Fitting a nanobody to a LuxR-related regulator from Citrobacter

The surface covered by this nanobody had three neighbouring parts: an exposed strand edge, a helix carrying both polar and oily side chains, and a hydrophobic patch just past the end of that helix. It belonged to a LuxR C-terminal-related transcriptional regulator from Citrobacter. Every structure here, and every verdict on whether a change strengthened, weakened or maintained binding, was computed rather than measured.

Target sequence: MSGNESVTVMDSQRYPKVTLNVSISPWVADVLNKKEYMVLEFLLIGFNVKTISDIQRGNIKTISSRKMSIYRKLSIISDTTLYRDLLEQNAIVLSKLDI

Starting nanobody: QVQLQESGGGLVQAGGSLRLSCAASGRTFSISAMGWFRQAPGKEREFVAAVSLSSGSTYYADSVKGRFTISRDNAKNTVFLQMNSLKPEDTAVYYCAGLRSGLGSDPDGGGLYWGKGTQVTVSS

Modelled complex:
Amino acid sequence: MSGNESVTVMDSQRYPKVTLNVSISPWVADVLNKKEYMVLEFLLIGFNVKTISDIQRGNIKTISSRKMSIYRKLSIISDTTLYRDLLEQNAIVLSKLDI
Amino acid sequence: QVQLQESGGGLVQAGGSLRLSCAASGRTFSISAMGWFRQAPGKEREFVAAVSLSSGSTYYADSVKGRFTISRDNAKNTVFLQMNSLKPEDTAVYYCAGLRSGLGSDPDGGGLYWGKGTQVTVSS
Repeated sequence: MSGNESVTVMDSQRYPKVTLNVSISPWVADVLNKKEYMVLEFLLIGFNVKTISDIQRGNIKTISSRKMSIYRKLSIISDTTLYRDLLEQNAIVLSKLDI
Repeated sequence: QVQLQESGGGLVQAGGSLRLSCAASGRTFSISAMGWFRQAPGKEREFVAAVSLSSGSTYYADSVKGRFTISRDNAKNTVFLQMNSLKPEDTAVYYCAGLRSGLGSDPDGGGLYWGKGTQVTVSS
């Protein structure tokens, strides 16, 4: 229970129950283009497509298309499984807060 | 590595105000955005507010627009969340979040960093 945040993540629908630092594995940058990679970073922090389009001053349909491309390329099934699917592929690594 | 330190949480009566602070330290040179999320017991973590460190643009969840204001102090890599007109439904642990960009010069790739959280309790 204590110290095992991976188990908690698997029970969560969208985000870890306990906030963890997230590192994106280097191979992800070989699979995604630069624009997709930036969208993934924002998705992991928890921004929705509308917010991402505002930040990037982009068309919401373009950001949505990039999100769908990310999901296809990384075999992400849905918004609610984002973290689970990325963890299962080692596309992201979680670590506890540094203390 | 990046460390985030929140402060300013506490107990406040409904209608009151609190100001949260989050200071970033360590390898902060590539932090591109900072913001606040909150999580109430039995609920999923939800977005509250964010600021782009490159553009200064701010973003708010609908549930806090007009009541909360996010701001930053560029000289200190510190962001603030001014919370006015607090309601009991604002009761939650508030987490500071920082996004380190994986593009450009950082050889370790991108990262998402969280603080330990600070409790805000709004009594009726």

Residues were numbered sequentially along each chain, not by an antibody scheme. At the start, the nanobody's CDR3 loop paired with the target's strand at Val22 and Ile24 and lay against its helix from Lys34 to Ile45. Framework and CDR2 residues covered the area around target Phe47 and Ile55. Each candidate was made from the best design so far, called the parent, and compared with it.

The first candidate, p.Leu112Tyr in CDR3, came out behind in the prediction. Binder Leu112 had made a backbone hydrogen bond with target Val22 while its side chain nestled among target Val22, Leu44 and Ile45. With tyrosine, the nanobody could not be placed reliably. A long ring with a polar tip may have been a poor match for that oily niche.

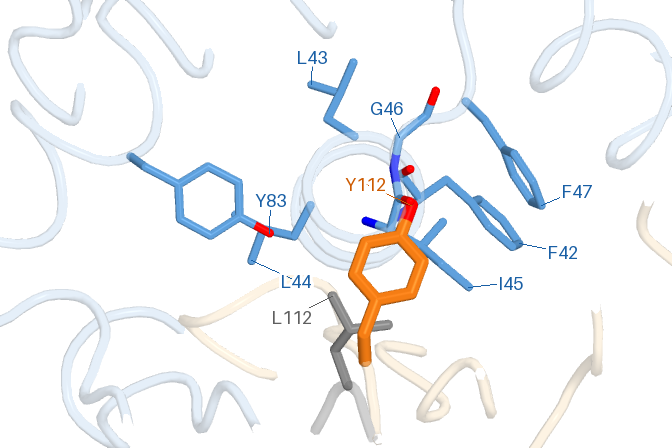
The p.Leu112Tyr variant overlaid on the parent's pose near target Leu44, Ile45 and Tyr83, with the old side chain gray, the new one orange and target residues blue. Each close-up shows one of several predicted models, with close polar atoms joined by dashes; the description keeps to bonds found in a majority of the models.

With p.Leu103Phe, also in CDR3, computed binding stayed about level. The leucine had rested on target Lys34, Tyr37 and Met38, and the ring kept Lys34 and Tyr37 while trading Met38 for Ala29 and Asn33. The nanobody also shifted, separating binder Tyr59 from target Asp54 and binder Leu112 from target Leu44. Gains and losses apparently cancelled, and the change was not kept.

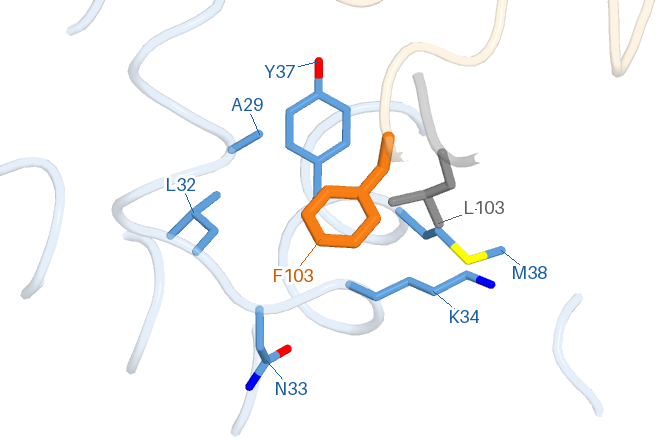
The p.Leu103Phe change beside target Ala29, Asn33, Lys34, Tyr37 and Met38.

Computed binding went down with p.Tyr113Gln. This CDR3 tyrosine had lain against Asn21 on the target's strand, and the glutamine version gave no dependable arrangement of the complex. Glutamine can hydrogen-bond with asparagine in principle, but it lacks the broad, rigid face that may have been useful here.

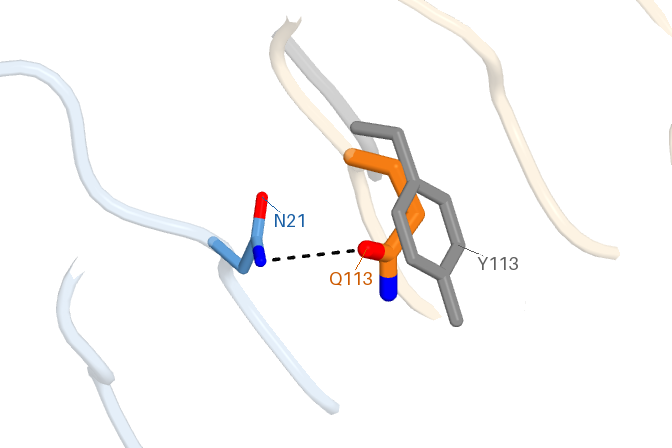
The p.Tyr113Gln change next to target Asn21.

At the same position, p.Tyr113Leu also came out behind the parent in the prediction. Its placement was too uncertain to show whether anything replaced the ring's contact with target Asn21. Since neither a polar nor an aliphatic side chain could stand in, the tyrosine's flat shape plausibly mattered. The starting design remained the parent.

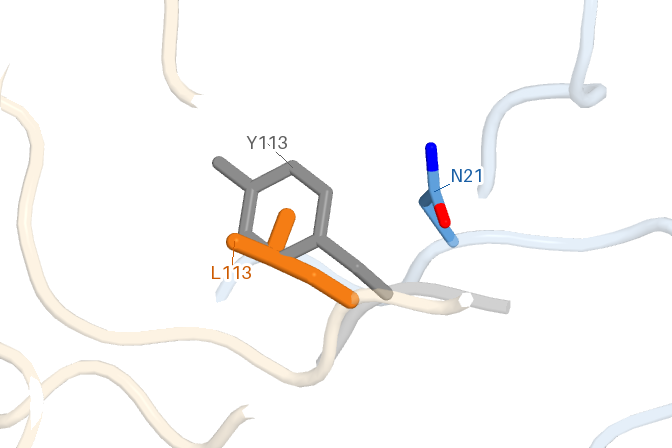
The p.Tyr113Leu change next to target Asn21.

The change p.Ser32Tyr, in CDR1, sent computed binding sharply up. The serine had made no lasting contact with the target, whereas the tyrosine leaned on target Glu41 and hydrogen-bonded to it. Tyrosine probably suited the spot because it could span the gap, cover part of the glutamate and offer a hydroxyl to its carboxylate. The gain came even though binder Ala50, Tyr59 and Leu99 lost touch with target Phe47, Asp54 and Glu41, respectively. This candidate became the parent.

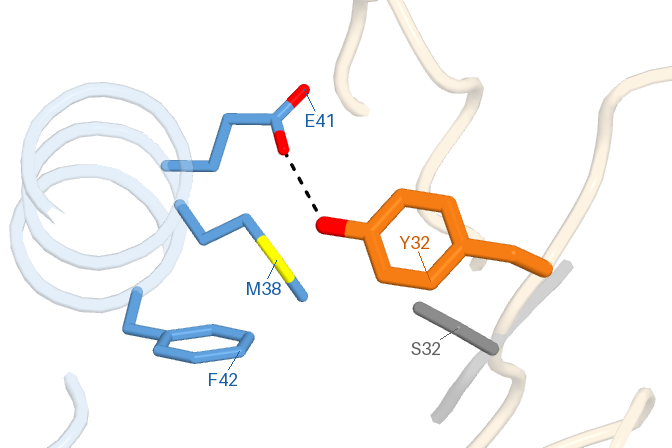
The p.Ser32Tyr change with target Met38, Glu41 and Phe42.

Back in CDR3, p.Gly110Asn came out far behind in the prediction. The glycine's backbone had hydrogen-bonded to the backbone of target Ile24 and to target Tyr37. No trustworthy pose emerged with asparagine. Glycine takes up little room and adopts backbone angles that strain other residues, and either property could have let the loop reach the strand.

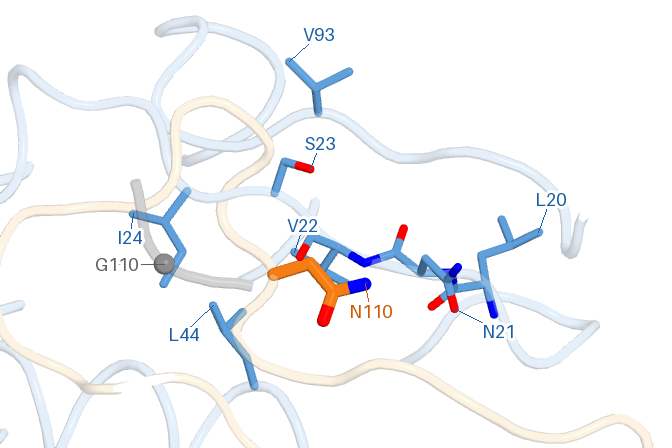
The p.Gly110Asn variant overlaid on the parent's pose, near target Val22, Ser23 and Ile24.

Computed binding went up with p.Ala33Phe in CDR1. Alanine had not steadily touched the target, but phenylalanine reached target Phe42, Phe47 and Ile55. An aromatic ring is a natural partner for such a cluster, and covering that oily surface was the likely benefit. Contacts with target Glu41 also firmed up, through packing by binder Leu99 and a backbone hydrogen bond from binder Gly102. The change was carried forward alongside p.Ser32Tyr.

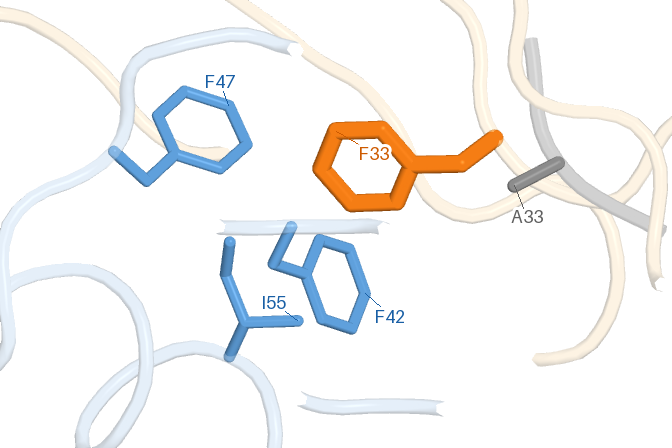
The p.Ala33Phe change with target Phe42, Phe47 and Ile55.

The next candidate carried p.Leu112Val, and its computed binding went down steeply. The parent's leucine had joined strand pairing at target Val22 to packing against target Leu44 and Ile45, while the valine version could not be positioned with any certainty. Valine is also hydrophobic, but it is shorter and branches next to the backbone, so it may have failed to fill the same space.

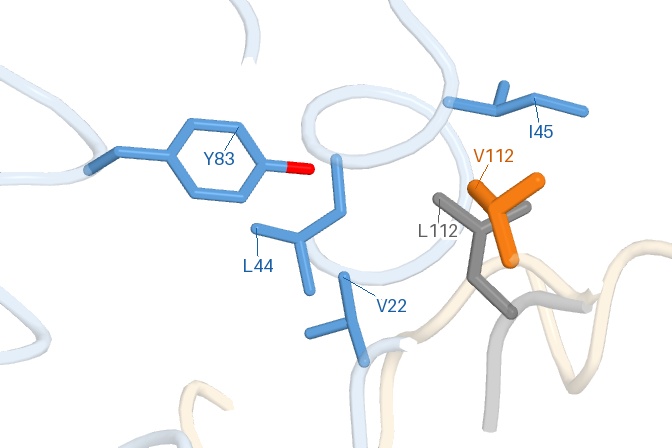
The p.Leu112Val variant overlaid on the parent's pose, with target Val22, Leu44, Ile45 and Tyr83.

With p.Leu112Ala, the design likewise came out far behind in the prediction. Again there was no reliable pose, and a methyl group could hardly have replaced leucine's packing against target Val22, Leu44 and Ile45. Taken together, tyrosine, valine and alanine suggested a niche that selected for leucine's particular size and shape.

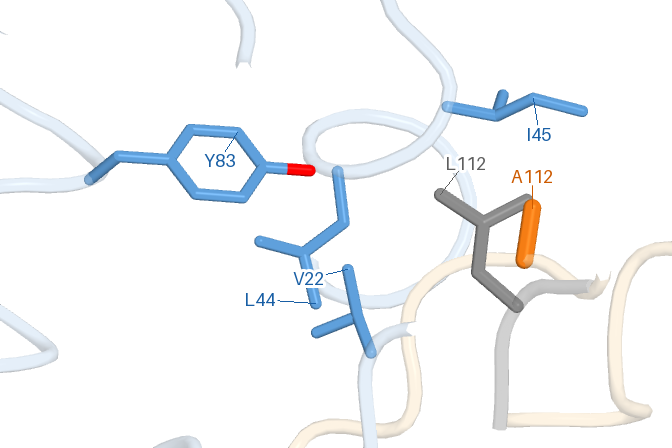
The p.Leu112Ala variant overlaid on the parent's pose, with target Val22, Leu44, Ile45 and Tyr83.

The CDR3 change p.Gly102Leu left computed binding essentially unchanged. The glycine's backbone hydrogen bond to target Glu41 gave way to side-chain packing against target Ala29 and Tyr37. Binder Gly111 picked up a backbone hydrogen bond to that glutamate, while binder Leu103 lost its contact with target Tyr37. The loop seemed to have redistributed its contacts with no net gain, and the parent kept its glycine.

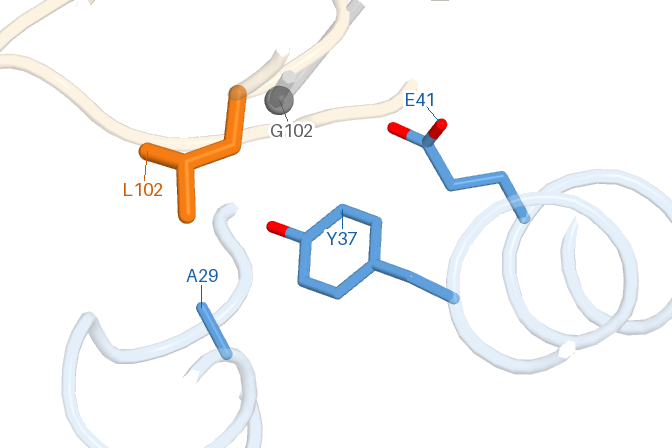
The p.Gly102Leu change with target Ala29, Tyr37 and Glu41.

For p.Gly110Leu, computed binding went a long way down. Where glycine had hydrogen-bonded to target Ile24 and Tyr37, leucine only grazed the target's strand from Val22 to Ile24. Binder Gly102 also lost its bond to target Glu41, and binder Leu103 came away from target Met38, although binder Tyr59 regained target Asp54. The added bulk probably kept CDR3 from seating closely.

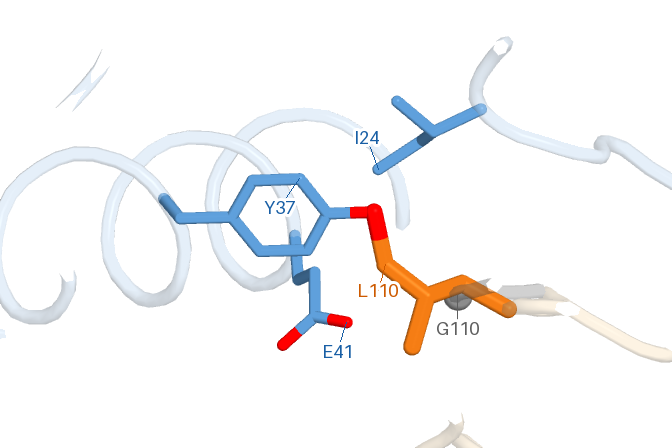
The p.Gly110Leu change with target Ile24, Tyr37 and Glu41.

In CDR2, p.Tyr59Arg roughly tied with the parent in the prediction. The tyrosine had rested on target Ile55 and hydrogen-bonded to its backbone. Arginine lay against target Asp54 and Ile55 and formed a salt bridge with the aspartate, and elsewhere binder Lys116 met target Asp98. However, the new positive charge sat close to target Arg57. That repulsion and the lost hydrogen bond may have offset the salt bridge, and the change was not adopted.

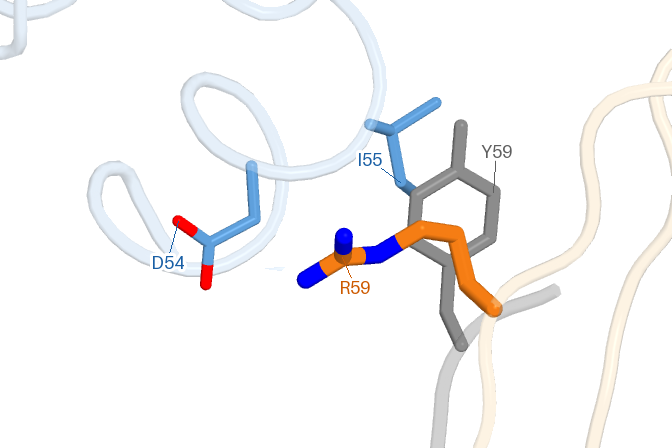
The p.Tyr59Arg change beside target Asp54 and Ile55.

The candidate with p.Gly110His came out behind in the prediction. Histidine lay against target Tyr37 and hydrogen-bonded to it, but the backbone pairing with target Ile24 was gone. As with leucine here, binder Gly102 and Leu103 let go of target Glu41 and Met38, respectively, while binder Tyr59 touched target Asp54. The hold on target Tyr37 may explain why the setback was milder than with asparagine or leucine, though none of them matched glycine.

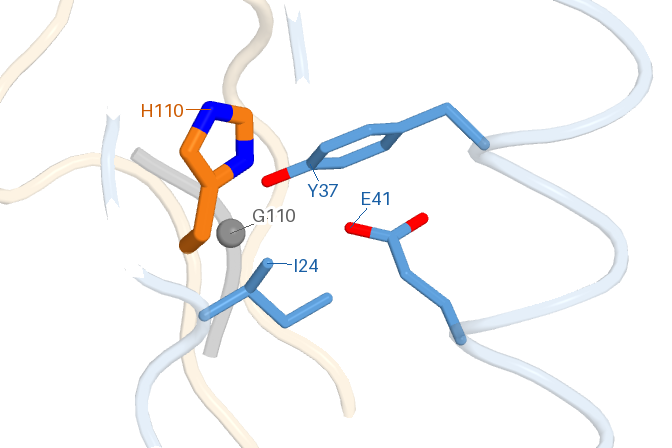
The p.Gly110His change with target Ile24, Tyr37 and Glu41.

Computed binding went down heavily with p.Phe33Lys. The parent's ring had sat against target Phe42, Phe47 and Ile55, and the lysine version found no convincing position on the target. Those hydrophobic side chains offered nothing to balance a charge, so lysine probably added the cost of shedding water to the loss of aromatic packing.

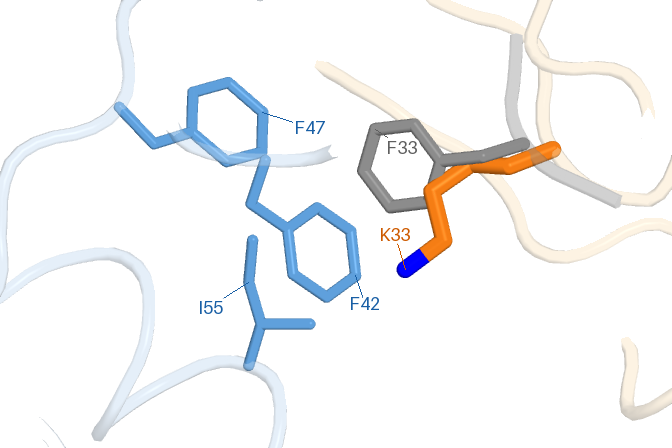
The p.Phe33Lys change with target Phe42, Phe47 and Ile55.

The change p.Leu103Phe then returned, now on the parent carrying Tyr32 and Phe33, and came out ahead in the prediction. The ring kept leucine's contacts with target Lys34 and Tyr37 and exchanged target Met38 for Ala29. The backbone hydrogen bond to target Glu41 passed from binder Gly102 to Gly111. This time the nanobody held its position, and binder Leu112 stayed against target Leu44. The CDR1 rings may have steadied the complex enough for the larger side chain to pay off. This candidate became the parent.

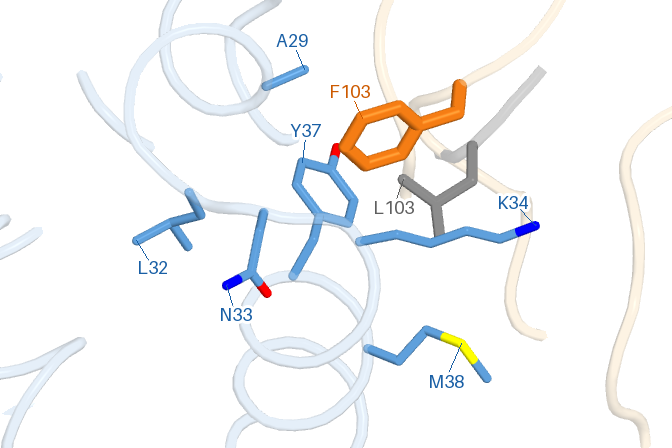
The p.Leu103Phe change among target Ala29, Lys34, Tyr37 and Met38.

With p.Phe33Val, computed binding went down sharply. Valine still touched target Phe47 but no longer reached target Phe42 or Ile55. Binder Ala50 and Tyr59 regained target Phe47 and Asp54, respectively, and the bond to target Glu41 moved back from binder Gly111 to Gly102. Alongside alanine and lysine, valine suggested that this position needed both hydrophobic character and enough size to span the patch. The parent kept Phe33.

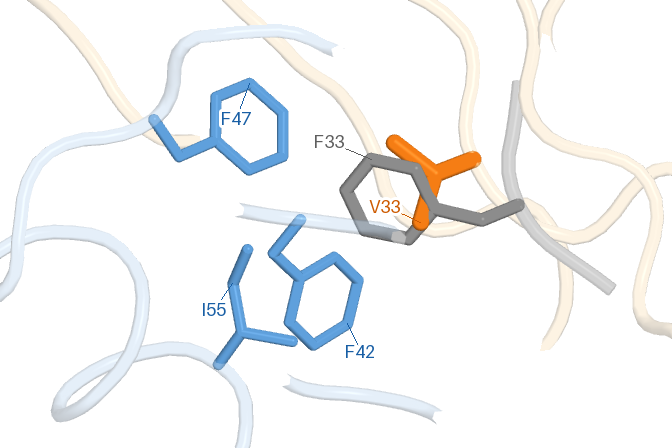
The p.Phe33Val change with target Phe42, Phe47 and Ile55.

The best design overall was p.Ser32Tyr + p.Ala33Phe + p.Leu103Phe. It came out far ahead of the starting nanobody in the prediction, with a confidently modelled interface.

Final sequence: QVQLQESGGGLVQAGGSLRLSCAASGRTFSIYFMGWFRQAPGKEREFVAAVSLSSGSTYYADSVKGRFTISRDNAKNTVFLQMNSLKPEDTAVYYCAGLRSGFGSDPDGGGLYWGKGTQVTVSS

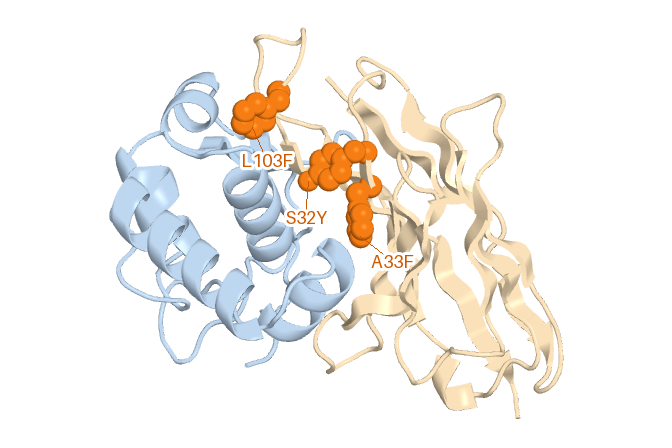
The whole final complex, with the target pale blue, the nanobody pale orange and the side chains that differ from the start shown as orange spheres.

Against this target, the predictions favored aromatic side chains along the helical face and its adjoining hydrophobic patch. Binder Tyr32, which brought the largest predicted gain, hydrogen-bonded to target Glu41 and in the final design also lay against target Met38 and Phe42. Binder Phe33 spanned target Phe42, Phe47 and Ile55. Binder Phe103 covered target Ala29, Lys34 and Tyr37, but helped only once the CDR1 rings were present. Binder Phe37, Phe47, Leu99 and Trp114 supplied further hydrophobic contact, though they were never varied.

Along the target's strand, the predictions favored keeping the nanobody's original fit: glycine at 110 for close backbone pairing, leucine at 112 for the niche between strand and helix, and tyrosine at 113 against target Asn21. Binder positions 59 and 102 were more forgiving, accepting arginine and leucine, respectively, without a clear gain. The things to avoid in the binder, judging from the variants modelled, were a side chain at 110, a larger or smaller residue at 112, loss of the ring at 113, and a small or charged residue at 33.